# Shaping a minibinder for an AIG2-like domain

A protein surface that mixes aromatic rings with charged and polar side chains poses a double problem: a binder must cover the rings without stranding the polar groups away from water. The target here presents such a surface. It is a gamma-glutamylcyclotransferase AIG2-like domain-containing protein from Eubacteriales, and its designed partner is a 71-residue helical minibinder.

Target sequence, possibly one domain of the protein: MKNKQLYIAYGSNINLEQMAYRCPHSKVVGTSEIKDYELEFRGVATIVPNKGARVPVLIWELDERDLPTLNKYEGYPSFYRQEKMTFEMDGKTYEGMAYLMNRGTISPPSQQYYNTILQGYRENGLDEKYLQTALENSQQLEYYVNDEFDEDFDEDYDLDDDMQMKF

Starting binder: MERYTLEELKDRIEDFPEDEAEELIDLFEKIDIEDSDKLFMILAAYNRGNPDYFNDELNKLFEKYKKKKEN

Every structure and effect on binding described here comes from a computer model's assessment of the interface, and none is measured. Each round mutates the reference, meaning the best design so far, and all mutations are in the binder.

## Helix 3 and its surroundings

Round 1 makes L24I in helix 2, where Leu24 has no lasting contact with the target. Predicted binding is essentially unchanged, and the starting design remains the reference. The variant cannot be placed reliably, so contacts offer no explanation.

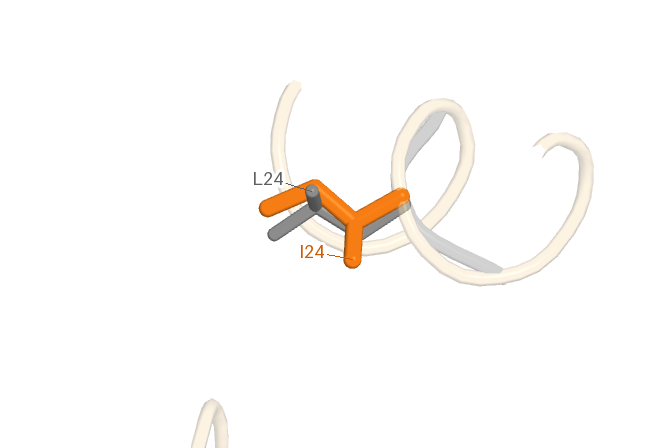
L24I is overlaid on the earlier pose, with the old side chain gray and the new one orange; target residues, blue in other close-ups, are too distant to appear. Here and below, any dashes link polar atoms that lie close in one sampled model; the text follows the consensus of the predictions, so the two can differ.

Round 2 combines A44I and G49Q. Binder Ala44 rests against target Phe79, while the backbone of Gly49 hydrogen-bonds to target Gln112. The pair is predicted to destabilize the complex and is dropped. No dependable arrangement emerges. Isoleucine may crowd the ring, although either mutation could be responsible.

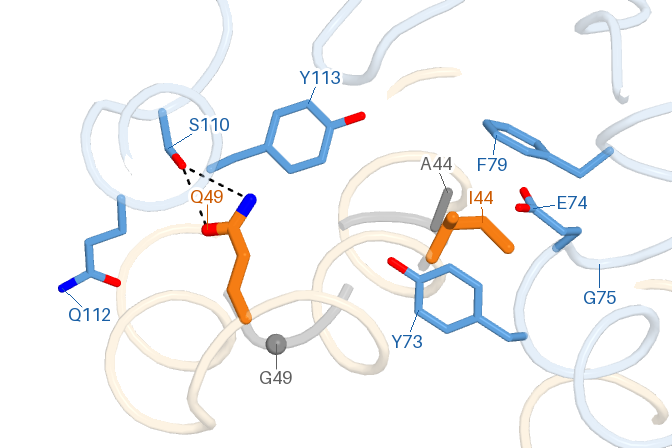
A44I and G49Q are shown with target residues including Phe79 and Gln112.

Round 3 introduces Y4E and A45M. Binder Tyr4 lies against target Ser78 and Arg103, and Ala45 grazes target Val44. The variant is predicted to bind more weakly and is set aside. Its placement is uncertain, but losing a ring and enlarging a small residue are both plausible costs.

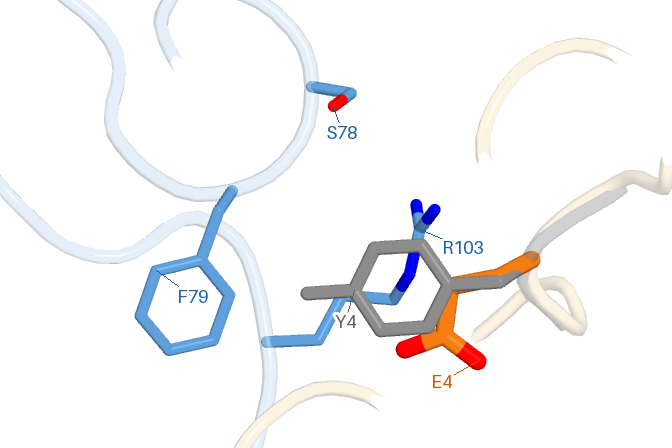
Y4E is overlaid on the earlier pose beside target Ser78, Phe79 and Arg103.

Round 4 pairs R48V with Y53H. Binder Arg48 touches target Val44, Tyr73, Tyr80 and Tyr113 and forms a salt bridge with Glu74, while binder Tyr53 meets target Ser110. These mutations are predicted to destabilize the complex and are not kept. The new geometry is unresolved, though valine has neither arginine's reach nor its charge.

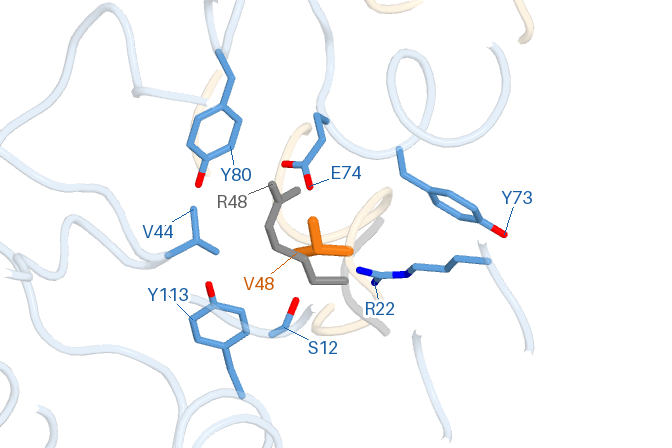
R48V is shown amid target residues including Tyr73, Glu74, Tyr80 and Tyr113.

Round 5 tests Y4F and D52N. Binder Tyr4 contacts target Ser78 and Arg103, and Asp52 brushes target Gln112. The design is predicted to bind more weakly, so the reference stands. Without a trustworthy structure, the lost hydroxyl and the lost charge are equally suspect.

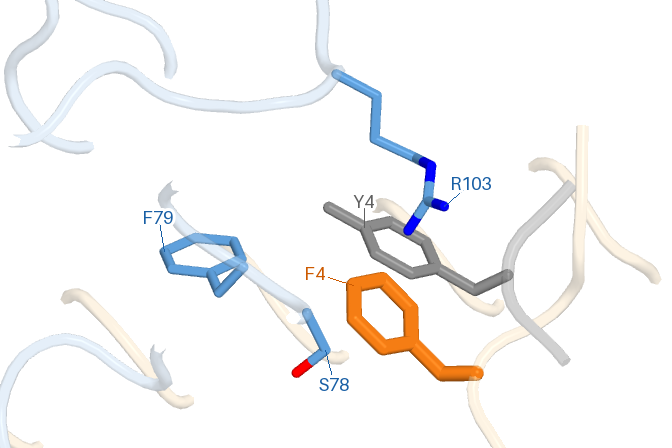
Y4F appears beside target Ser78, Phe79 and Arg103.

Round 6 makes N50D in the loop after helix 3, where Asn50 leans on target Tyr113. This mutation is predicted to stabilize the complex and enters the reference. Asp50 hydrogen-bonds to target Ser110 and lies against Gln112. A carboxylate is a strong hydrogen-bond acceptor, which probably suits this polar patch better than an amide.

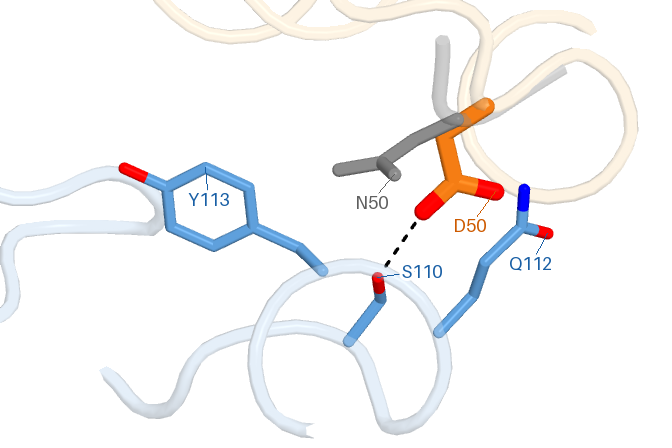
N50D is shown with target Ser110, Gln112 and Tyr113.

## The basic residues and their neighbors

Round 7 combines E2S and F40W. In the new reference, Glu2 only skims target Arg103, and Phe40 sits against target Phe79. The variant is predicted to bind much more weakly and is discarded. It has no well-defined position on the target. The larger indole may fit poorly, but its effect is not isolated.

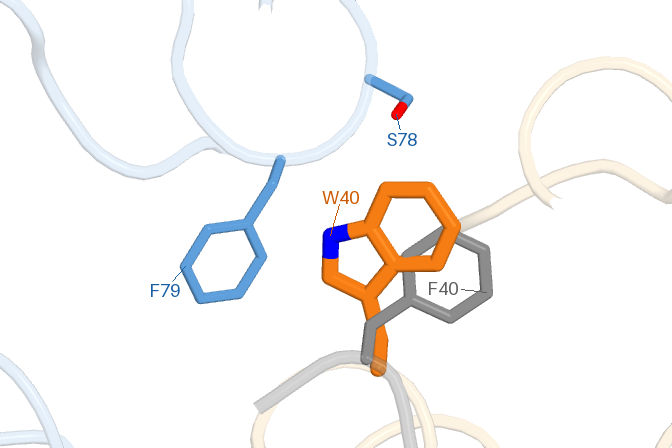
F40W is overlaid on the earlier pose near target Ser78 and Phe79.

Round 8 makes R3E and D15E. Binder Arg3 lightly touches target Arg103, and Asp15 forms a salt bridge with target Lys72. Together they are predicted to destabilize the complex, and neither is retained. The binder shifts: Glu3 still grazes Arg103, Glu15 loses the bridge, and binder Tyr4 and Tyr46 reach target Phe79 and Phe167, respectively. These mixed changes identify no clear cause.

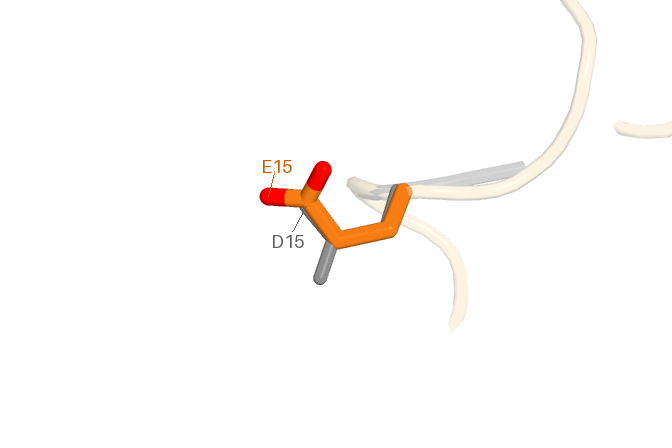
D15E is shown with the old binder overlaid on the new pose and no target residue in range.

Round 9 tries M1D and D15W, altering another faint contact with target Arg103 and the same bridge to Lys72. Predicted binding stays about level, and the reference is unchanged. Neither new residue holds a contact, while binder Tyr4 gains target Phe79. The bridge from Asp15 therefore seems dispensable, unless its loss is offset.

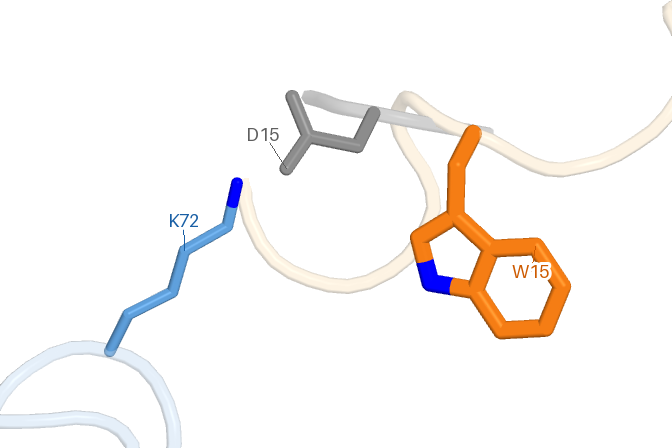
D15W appears with target Lys72.

Round 10 introduces D37N and G49N. Binder Asp37 rests on target Arg103, and Gly49 now just reaches target Gln112. The complex is predicted to be about as stable as before, and the pair is not adopted. In a shifted pose, Asn37 only brushes target Arg103 and Gly104, while the Asn49 backbone hydrogen-bonds to Gln112. A loss and a gain may cancel.

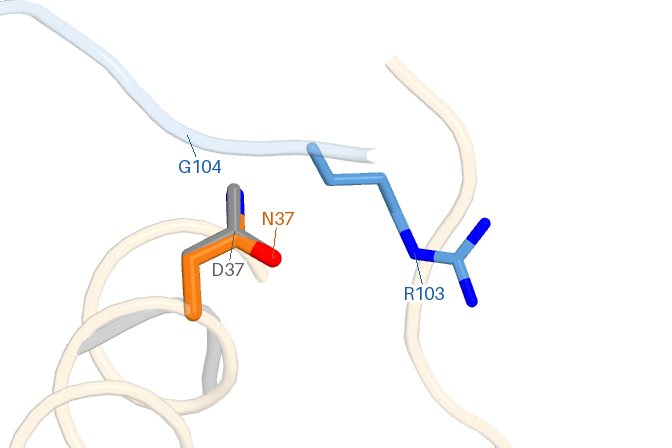
D37N is shown near target Arg103 and Gly104, with the old binder overlaid on the new pose.

Round 11 pairs E2D with I33E. Binder Glu2 has marginal contact with target Arg103, and Ile33, in helix 3, has no regular partner. The variant is predicted to bind more tightly and becomes the reference. As the binder moves, the Asp2 backbone hydrogen-bonds to Arg103, and binder Glu33 and Asp37 form salt bridges with that arginine. Binder Tyr4 and Met41 also meet target Phe79. Surrounding a positive charge with carboxylates is a likely benefit, although the two mutations cannot be judged separately.

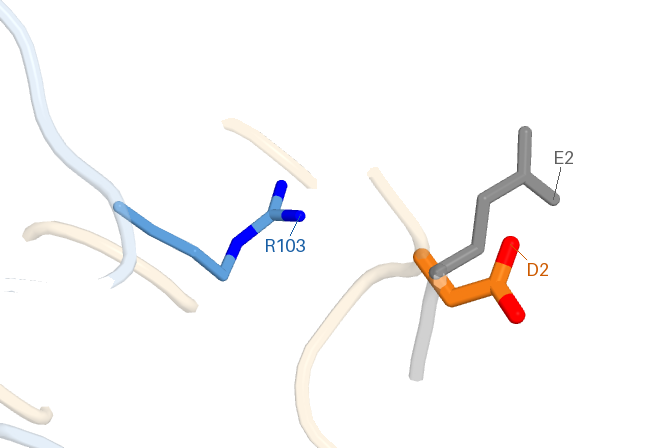
E2D is shown beside target Arg103.

Round 12 makes R3K and D37G. Binder Arg3 skims target Arg103, whereas Asp37 both touches it and pairs with its charge. The mutations are predicted to destabilize the complex greatly and are rejected. The pose changes, and the Lys3 backbone hydrogen-bonds to Arg103, but Gly37 has no partner and binder Glu33 lets go of the arginine. The lost salt bridges probably matter, and glycine may also loosen helix 3.

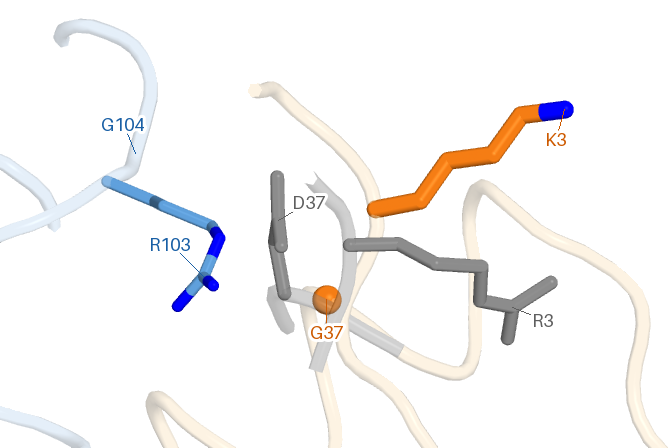
D37G and R3K appear with target Arg103 and Gly104.

## The aromatic patch

Round 13 combines R48I and D50H. Binder Arg48 contacts target Val44 and Tyr113, hydrogen-bonds to Tyr73 and pairs with Glu74. Binder Asp50 engages target Ser110 and Gln112. This design is predicted to bind far more weakly and goes no further. No reliable complex is obtained, but both mutations remove charged groups that had polar partners, a plausible cause.

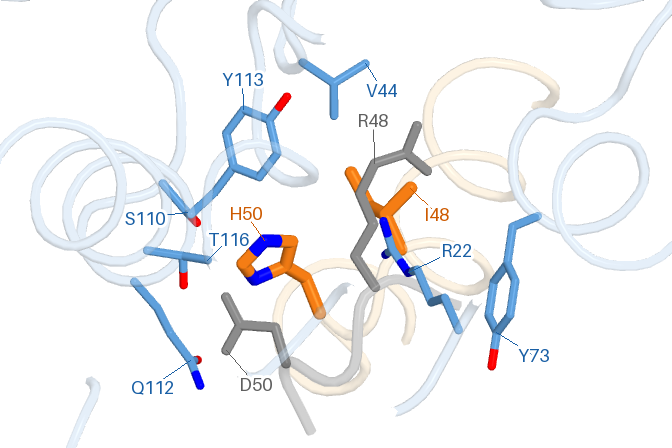
R48I and D50H are shown with target residues including Tyr73, Ser110, Gln112 and Tyr113.

Round 14 tests M41V and K67R. Binder Met41 lies on target Gly43 and Phe79, while Lys67 makes no persistent contact. The pair is predicted to stabilize the complex, and both are carried forward. Val41 keeps the same partners, and Arg67 stays unengaged. The binder resettles, bringing its Ala44 against target Val44, while its Glu33 loses packing against target Arg103. The shorter valine may let helix 3 sit closer, though K67R could contribute.

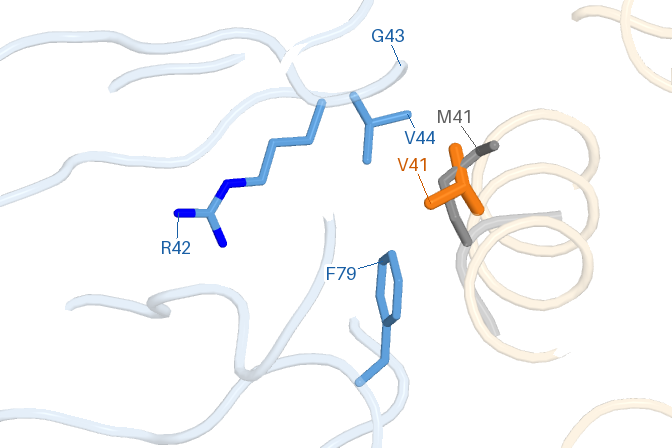
M41V is shown with target Arg42, Gly43, Val44 and Phe79.

Round 15 introduces F40V and R48A. Binder Phe40 meets target Phe79, and Arg48 engages target Tyr73, Glu74 and Tyr113. The result is predicted to bind much more weakly, leaving the reference in place. Val40 still touches Phe79. Ala48 keeps Tyr113 and gains a backbone hydrogen bond to target Gln18, but loses Tyr73 and Glu74. The displaced binder finds new contacts near its N-terminus, yet its Glu14 and Glu33 lose salt bridges to target Lys72 and Arg103. Every replacement of Arg48 fares poorly, suggesting an anchoring role, although each comes with a second mutation.

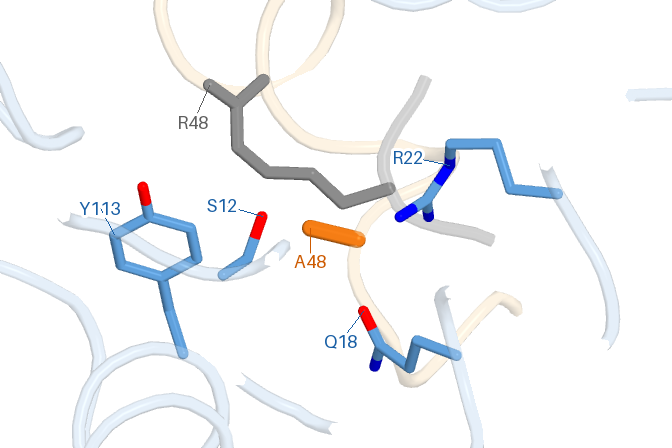
R48A appears with target Ser12, Gln18, Arg22 and Tyr113, with the old binder overlaid on the new pose.

Round 16 makes E8D and N47I. Binder Glu8 touches target Ser78, and Asn47 rests against target Tyr73. The variant is predicted to bind more tightly and takes over as the reference. Both contacts persist, binder Met1 gains target Asn102 and Arg103, and binder Glu33 again lies against Arg103. Nonpolar isoleucine may suit the tyrosine ring better than an amide does, but E8D may share the credit.

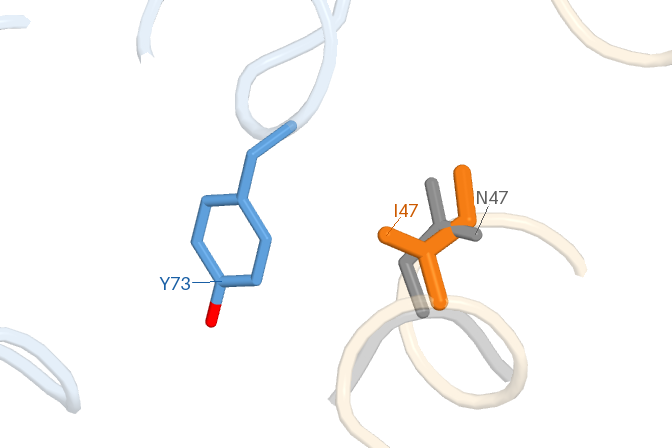
N47I is shown beside target Tyr73.

## The helix 1 edge

Round 17 tries D11S, at a binder position with no stable target partner. Predicted binding hardly changes, so Asp11 stays. Ser11 is likewise unengaged, and a regained contact between binder Arg48 and target Val44 brings no evident benefit.

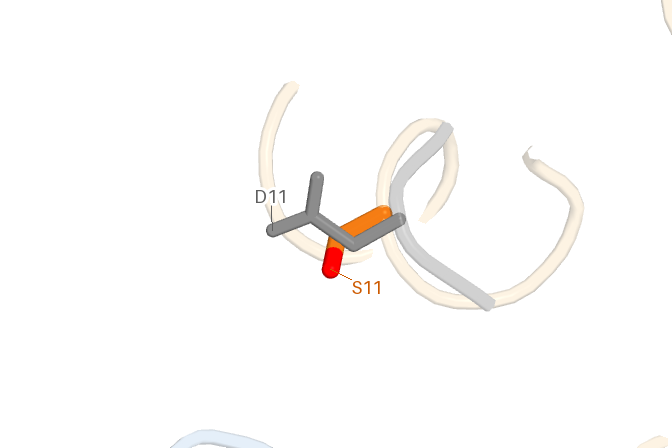
D11S is shown with no target residue near enough to draw.

Round 18 makes R12M. Binder Arg12 hydrogen-bonds to the backbone of target Lys72 and lies against Gly75. The mutation is predicted to destabilize the complex and is dropped. The binder shifts, leaving Met12 in faint contact with Gly75. Methionine's side chain cannot donate the hydrogen bond, which likely explains the cost.

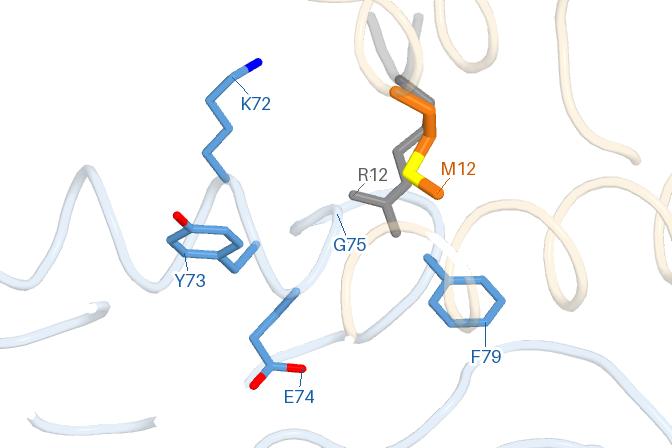
R12M is shown with target Lys72 through Gly75 and Phe79.

Round 19 combines R12M with E34R. Binder Arg12 again starts out contacting target Lys72 and Gly75, while Glu34 has no consistent partner. This variant is also predicted to bind more weakly and is not kept. Met12 now reaches target Phe79, and Arg34 remains free. The nonpolar contact apparently does not make up for the hydrogen bond.

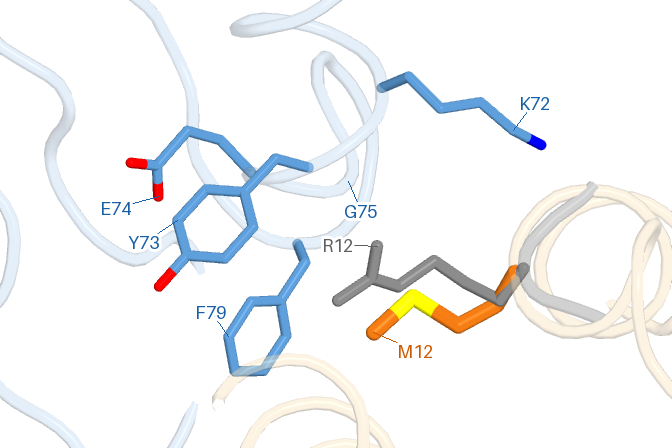
R12M in this variant appears with target residues including Lys72, Gly75 and Phe79.

## The interface as a whole

The best design is that of round 16, which carries E2D, E8D, I33E, M41V, N47I, N50D and K67R. It is predicted to bind far more tightly than the starting design, and its interface is modelled with confidence.

Best binder: MDRYTLEDLKDRIEDFPEDEAEELIDLFEKIDEEDSDKLFVILAAYIRGDPDYFNDELNKLFEKYKRKKEN

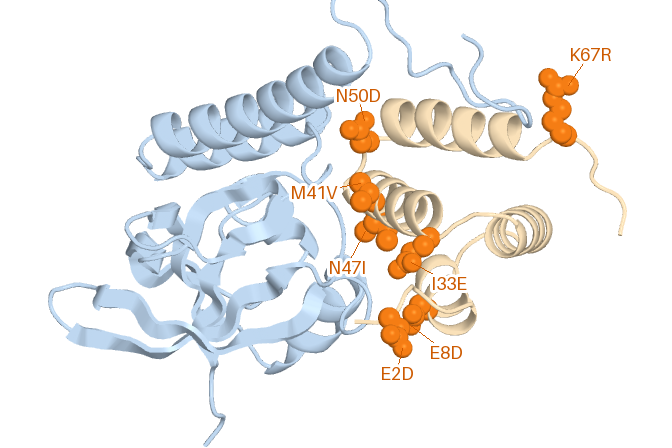
The whole complex is shown with the target pale blue, the binder pale orange and side chains that differ from the start as orange spheres.

The predictions favor a nonpolar face on binder helix 3. Phe40, Val41 and Ala44 cover target Phe79, helped by binder Tyr4, while Ile47 meets target Tyr73. Variants with bulkier residues at binder positions 40 or 44, or without tyrosine at 4, fare worse, though all involve paired mutations.

Around that face, the predictions favor specific polar partners: arginine at binder position 48 for target Tyr73 and Glu74, and acidic residues at 33 and 37 for target Arg103. Single mutations give the clearest support to aspartate at 50, facing target Ser110, and arginine at 12, reaching the backbone of target Lys72. The predictions argue against glycine at binder position 37 and against exchanging Arg12 or Arg48 for a nonpolar side chain.